Side-chain requirements for a minibinder against a gamma-glutamylcyclotransferase family protein

A protein surface that mixes nonpolar and charged groups poses a chemical problem: a binder must cover the former without stripping the latter of water and leaving them unpaired. The largely helical site studied here, on a gamma-glutamylcyclotransferase family protein from a Syntrophomonadaceae bacterium, is such a surface. Every structure and binding outcome below comes from computation rather than experiment.

Target sequence: MGELVFVYGTLMREQGNHRRFFQGNPEVEFVDEGVVEGLGLYKVAAGYPGAVREKGAFTRGEVFRVSRRVLRSLDLLEDEGDLYIRRKTQVRLQSGAMVEAWVYLWNRKPDPKTRVSEHEQPWCSSSPTGKRIL

Starting 90-residue minibinder: SRRRRAARVARELRRAAREVLNRGGGDVSPQLRRYARRLYALADELLRDPDGDLMELAVAYVAFQRAYPEYHGEPLVFDDDELFREFREQ

The binder's second helix faces target Leu76, Asp79 and Asp82, its third lies across target Phe21, Leu77 and Leu134, and its fourth meets target Arg20 and Phe21. Each variant is made from, and compared with, the best design so far, called the reference. All substitutions are in the binder.

R88Q replaces a fourth-helix arginine that grazes target Arg19, Arg20 and Gln23. The model estimates that it diminishes binding. The variant cannot be placed reliably on the target, and such slight original contacts do not explain why.

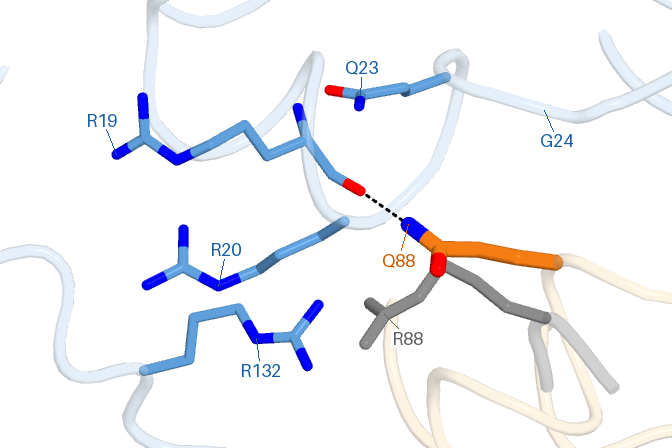
R88Q near target Arg19, Arg20 and Gln23, with the old side chain gray, the new one orange and target residues blue. In every panel, a dashed line is a polar contact in that particular model; some don't hold up in repeat predictions, and the text doesn't count them.

L42F+D53E alters a second-helix leucine that brushes target Leu76 and a loop aspartate that forms a salt bridge with target Arg69. With both installed, the binder is predicted to be far inferior. Its position becomes uncertain. The charge is conserved, so added bulk or reach may be responsible, but neither substitution is isolated.

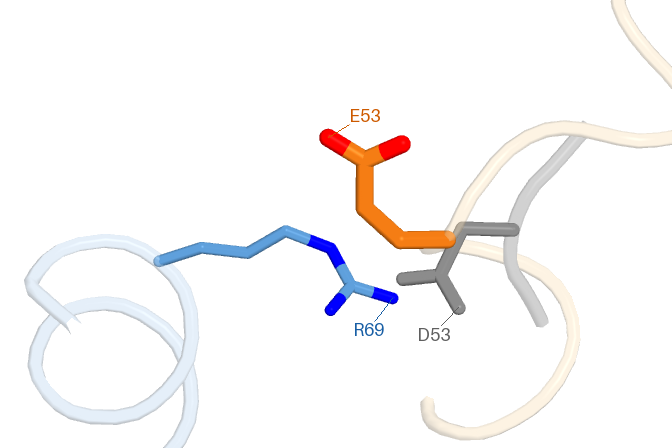
D53E beside target Arg69, overlaid on the reference pose.

Q65W exchanges a third-helix glutamine that rests against target Leu134. Following this substitution, predicted binding is reduced. No dependable arrangement emerges, perhaps because the rigid indole cannot fit where the flexible glutamine lies.

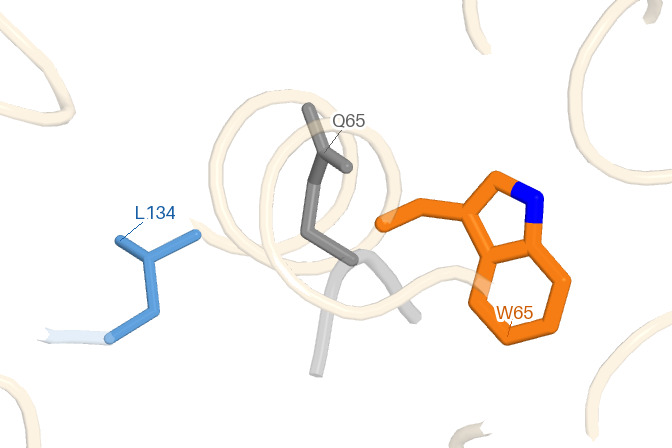
Q65W beside target Leu134, overlaid on the reference pose.

Consider D53Y, which changes only the aspartate paired with target Arg69. It greatly hurts predicted binding. The complex is poorly defined, plausibly because a bulky neutral ring cannot replace a compact carboxylate as the arginine's partner.

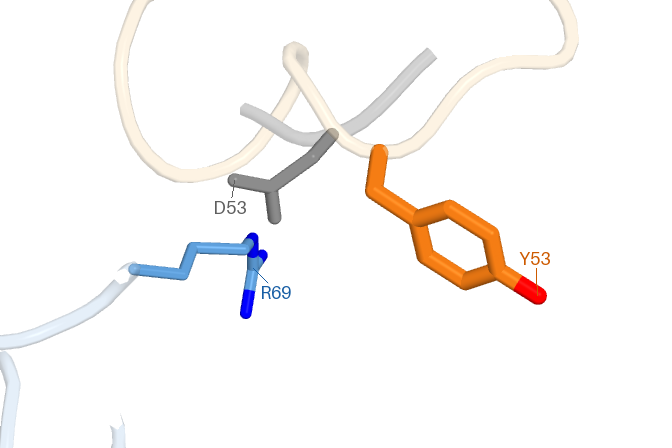
D53Y beside target Arg69, overlaid on the reference pose.

R34H replaces the second-helix arginine that bridges target Asp79 and Asp82. By the model's estimate, binding is diminished, and the binder's placement is unresolved. Histidine is shorter and mostly uncharged at neutral pH, so it probably cannot serve this acidic pair.

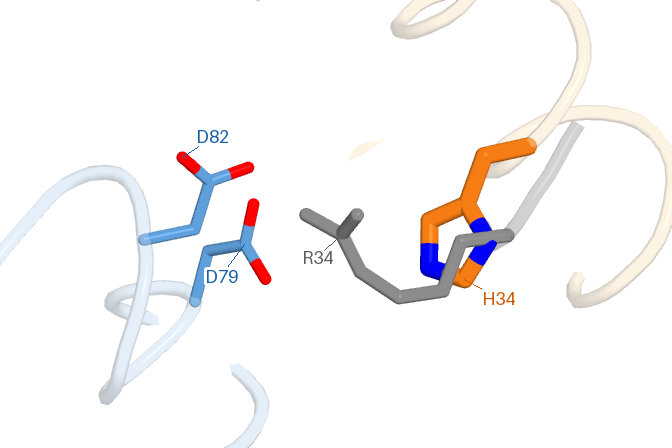
R34H with target Asp79 and Asp82.

A58F enlarges a third-helix alanine lying just within reach of target Phe21. With it installed, the binder is expected to be much poorer. No trustworthy complex results, suggesting that the space between this helix and the target cannot hold another ring here.

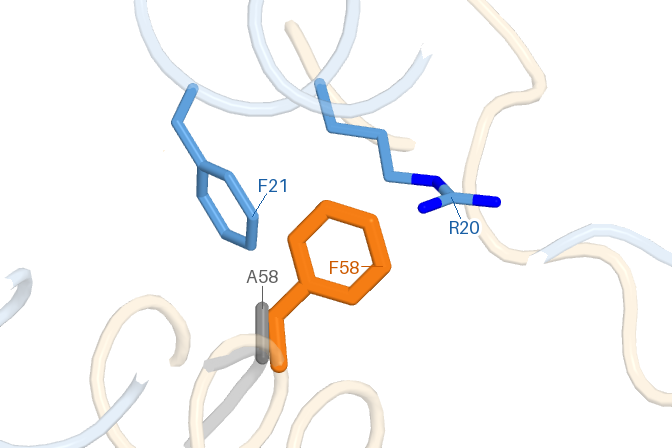
A58F with target Arg20 and Phe21.

Y40V replaces a second-helix tyrosine that has no persistent contact with the target. Following the change, predicted binding is enhanced. Valine makes no such contact either, so any explanation is indirect, possibly involving the binder's own helix packing. Y40V is carried forward in the new reference.

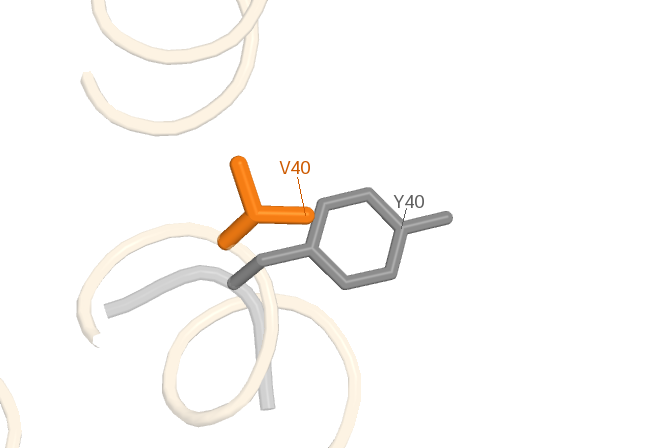
Y40V, with no target residue close enough to be drawn.

Next, A60R+F84Y changes a third-helix alanine that skims target Leu76 and a fourth-helix phenylalanine lying against target Arg20 and Phe21. The pair severely hurts computed binding and leaves the binding mode in doubt. Either a large cation or an added hydroxyl might disturb nonpolar packing, but their effects cannot be separated.

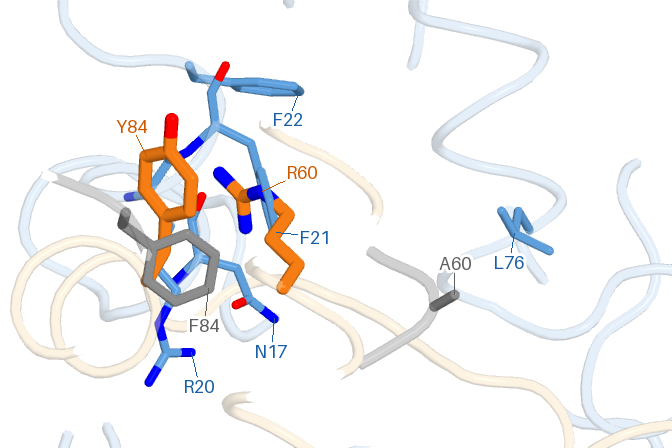
A60R+F84Y near target Arg20, Phe21 and Leu76, overlaid on the reference pose.

D53N converts the aspartate paired with target Arg69 to its neutral amide. The model estimates weaker binding. Asparagine only grazes the arginine, and binder Tyr35 loses its hydrogen bond to target Asp79, although binder Arg38 gains a salt bridge there. Since size is nearly unchanged, charge appears to matter at position 53, consistent with the tyrosine result.

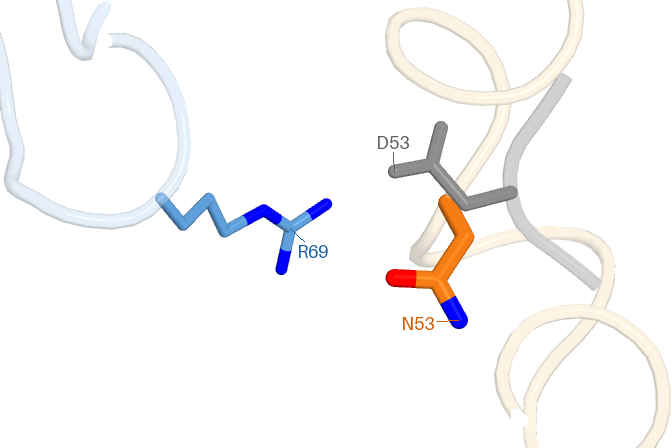
D53N with target Arg69.

A63S+F84I alters a third-helix alanine bordering target Leu76 and Leu77, together with the phenylalanine against target Arg20 and Phe21. With both in place, the binder is predicted to be inferior. The new residues keep the same neighbors, and binder Asp81 gains a salt bridge to target Arg19, but binder Val59 loses touch with target Ser73. Poorer nonpolar fit is plausible, though it cannot be assigned to either substitution.

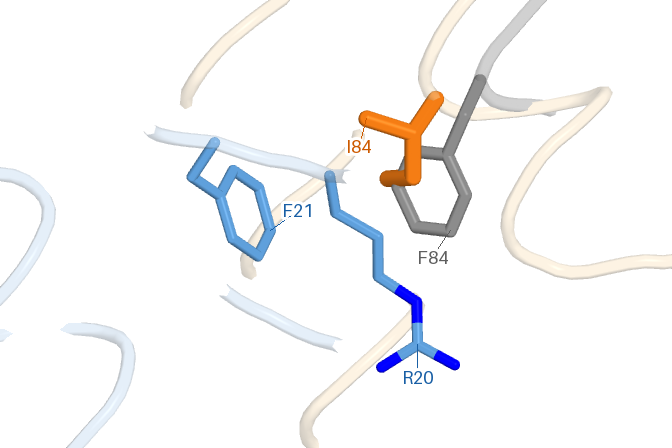
F84I with target Arg20 and Phe21.

Y35W replaces the second-helix tyrosine that lies against target Asp79 and hydrogen-bonds to it. Following this exchange, modelled binding is reduced. Tryptophan contacts target Leu76 and Asp79 but lacks the hydrogen bond, and binder Val59 again leaves target Ser73. A larger ring apparently cannot compensate for the phenol's fit and hydroxyl.

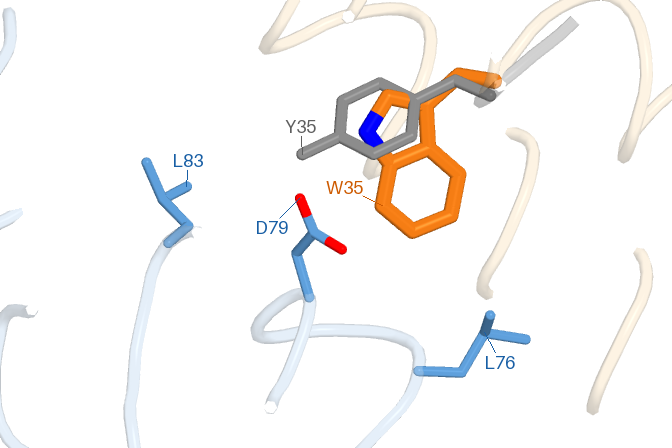
Y35W with target Leu76, Asp79 and Leu83.

Consider R38V+R66M, which removes a second-helix arginine resting on target Leu76 and a third-helix arginine resting on target Tyr48. It hurts predicted binding. Methionine retains the latter contact, valine scarcely reaches the leucine, and binder Tyr35 trades its hydrogen bond to target Asp79 for bonds to the target backbone. Lost packing or lost positive charge near the acidic patch could each contribute.

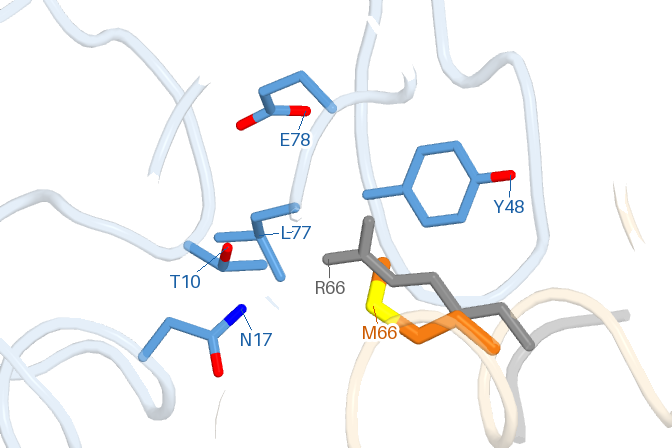
R66M with target Tyr48, Leu77 and Glu78.

R38Y changes only the arginine against target Leu76. The model estimates that it sharply diminishes binding, and it yields no credible placement. A long, rigid phenol may be unable to follow the path that arginine's flexible chain takes past the leucine.

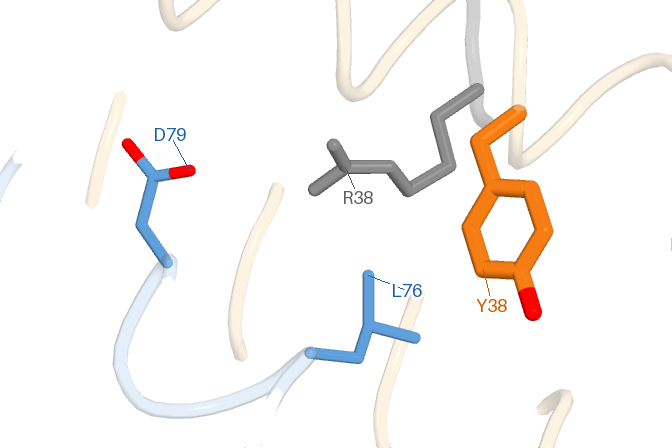
R38Y with target Leu76 and Asp79.

M55L replaces a third-helix methionine nestled against target Val70 and Ser73. With leucine installed, the binder is predicted to be roughly equivalent. Leucine contacts target Arg69 and Ser73, suggesting that a similarly sized nonpolar group suffices. The reference keeps methionine.

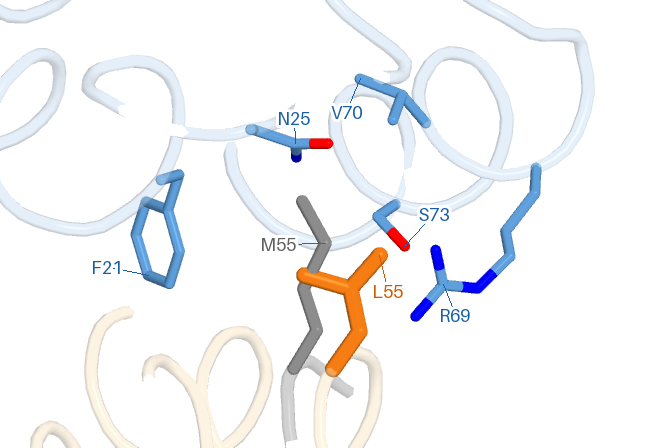
M55L with target Arg69, Val70 and Ser73.

P69I replaces a third-helix proline that makes no lasting target contact. Following this substitution, predicted binding is greatly enhanced. Isoleucine reaches target Leu134, while binder Gln31 loses a hydrogen bond to target Asp79. The gain could reflect the added packing or relief of proline's backbone constraints. P69I joins Y40V in the reference.

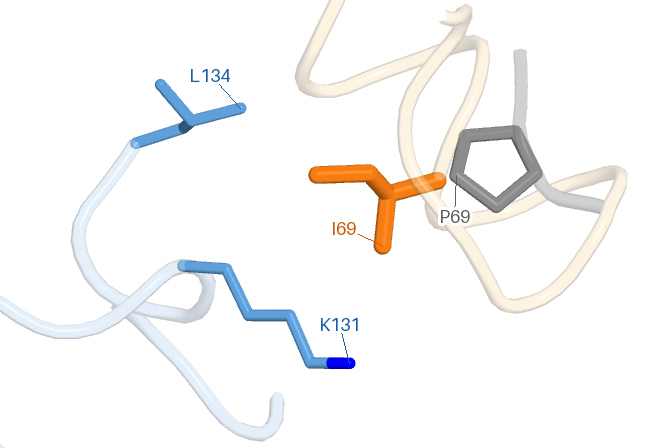
P69I with target Lys131 and Leu134.

Next, R38H+F87M changes the arginine against target Leu76, which in this reference also pairs with target Asp79, and a fourth-helix phenylalanine against target Phe21. The combination leaves computed binding about the same and is not retained. Both new residues preserve the packing, although the salt bridge disappears. That bridge seems dispensable, unless one substitution offsets the other.

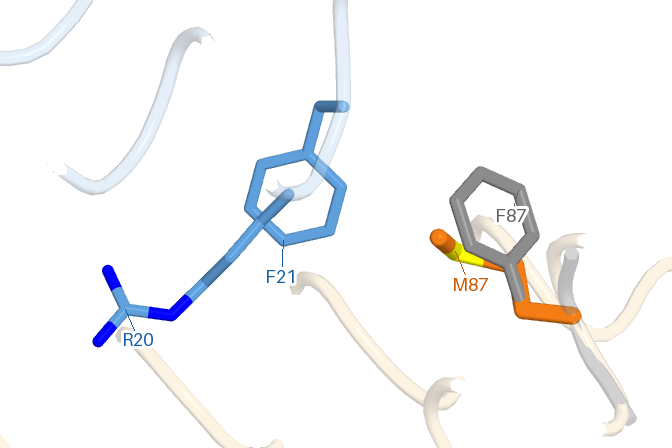
F87M with target Arg20 and Phe21.

Y35E substitutes a carboxylate for the tyrosine hydrogen-bonded to target Asp79. By the model's estimate, binding is greatly diminished. Glutamate finds no stable partner, the binder shifts, and its Arg34 loses the salt bridges to target Asp79 and Asp82. A new bridge from binder Asp80 to target Arg20 does not compensate. Repulsion by the acidic patch probably compounds the loss of the phenol.

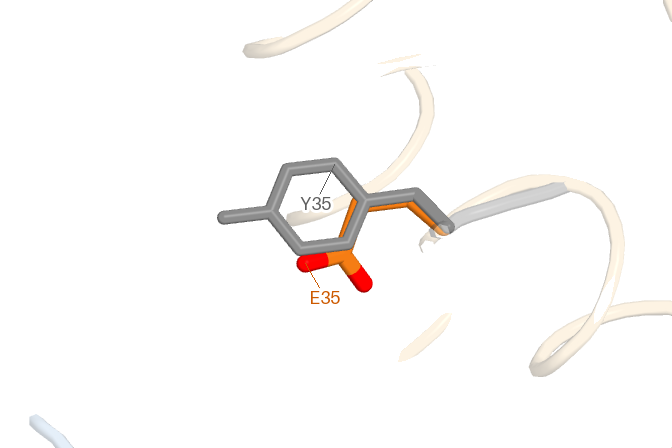
Y35E, with the earlier binder overlaid on the new pose and no target residue close enough to be drawn.

I69K replaces the isoleucine that meets target Leu134. With lysine installed, the binder is expected to be about equivalent, although this side chain only skims the leucine. The earlier gain at this position therefore probably owes more to removing proline than to the added contact. The reference keeps isoleucine.

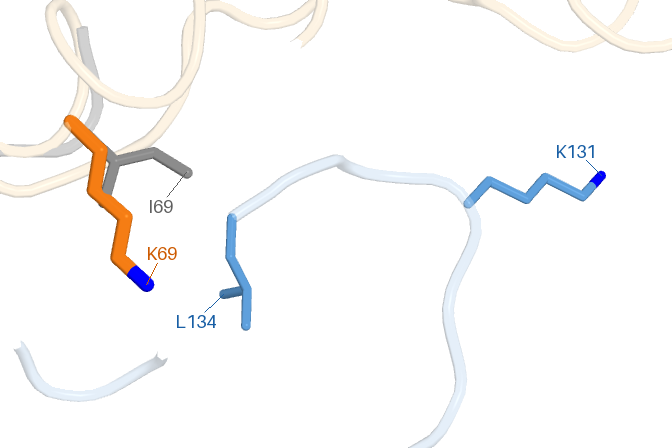
I69K with target Lys131 and Leu134.

Q31R+V59F changes a second-helix glutamine in marginal contact with target Asp79, Leu83 and Arg108, and a third-helix valine seated among target Phe21, Ser73, Leu76 and Leu77. Following these substitutions, predicted binding is enhanced. Arginine lies against target Asp79 and Leu83, while phenylalanine contacts target Phe21, Ser73, Leu74 and Leu77. Binder Tyr35 gains packing and a backbone hydrogen bond at target Leu76. Fuller nonpolar filling and a cation near the acidic patch are both plausible contributors, and the pair is carried forward together.

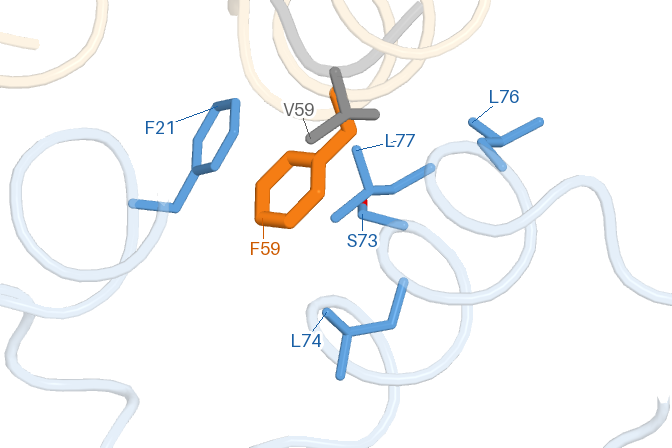
V59F with target Phe21, Ser73, Leu74, Leu76 and Leu77.

The best design overall is thus Q31R+Y40V+V59F+P69I. It is predicted to bind far better than the starting design, with a confidently modelled interface.

Final sequence: SRRRRAARVARELRRAAREVLNRGGGDVSPRLRRYARRLVALADELLRDPDGDLMELAFAYVAFQRAYIEYHGEPLVFDDDELFREFREQ

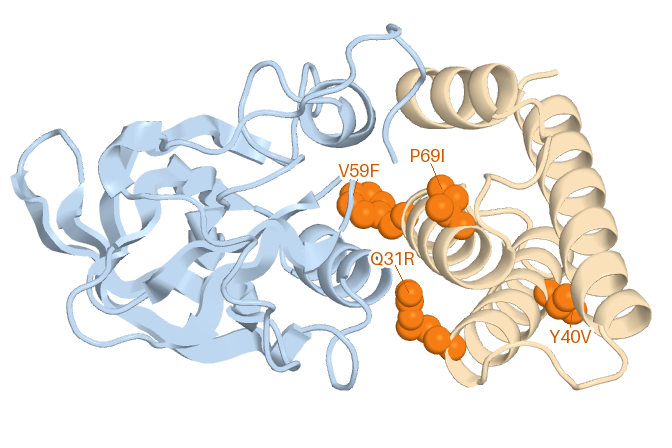
The final complex, with the target pale blue, the binder pale orange and side chains that differ from the start as orange spheres.

For this target, the predictions favor a nonpolar center flanked by complementary charges. Binder Phe59, Val62, Phe84 and Phe87 cover target Phe21, with the first two also reaching target Leu77, while methionine or leucine at binder position 55 lies against target Ser73. On one flank, binder Asp53 supplies the negative charge for target Arg69. On the other, the target's Asp79 and Asp82 favor arginine at binder position 34 and tyrosine at 35, with Arg31 alongside. Binder Arg38 rests on target Leu76, and binder Arg66 meets target Tyr48 and Glu78. Away from the center, the predictions prefer valine to tyrosine at binder position 40, and isoleucine or lysine to proline at 69. They disfavor an acid at binder position 35, loss of charge at 34, 53 or 88, and the large rings tested at 38, 58 and 65.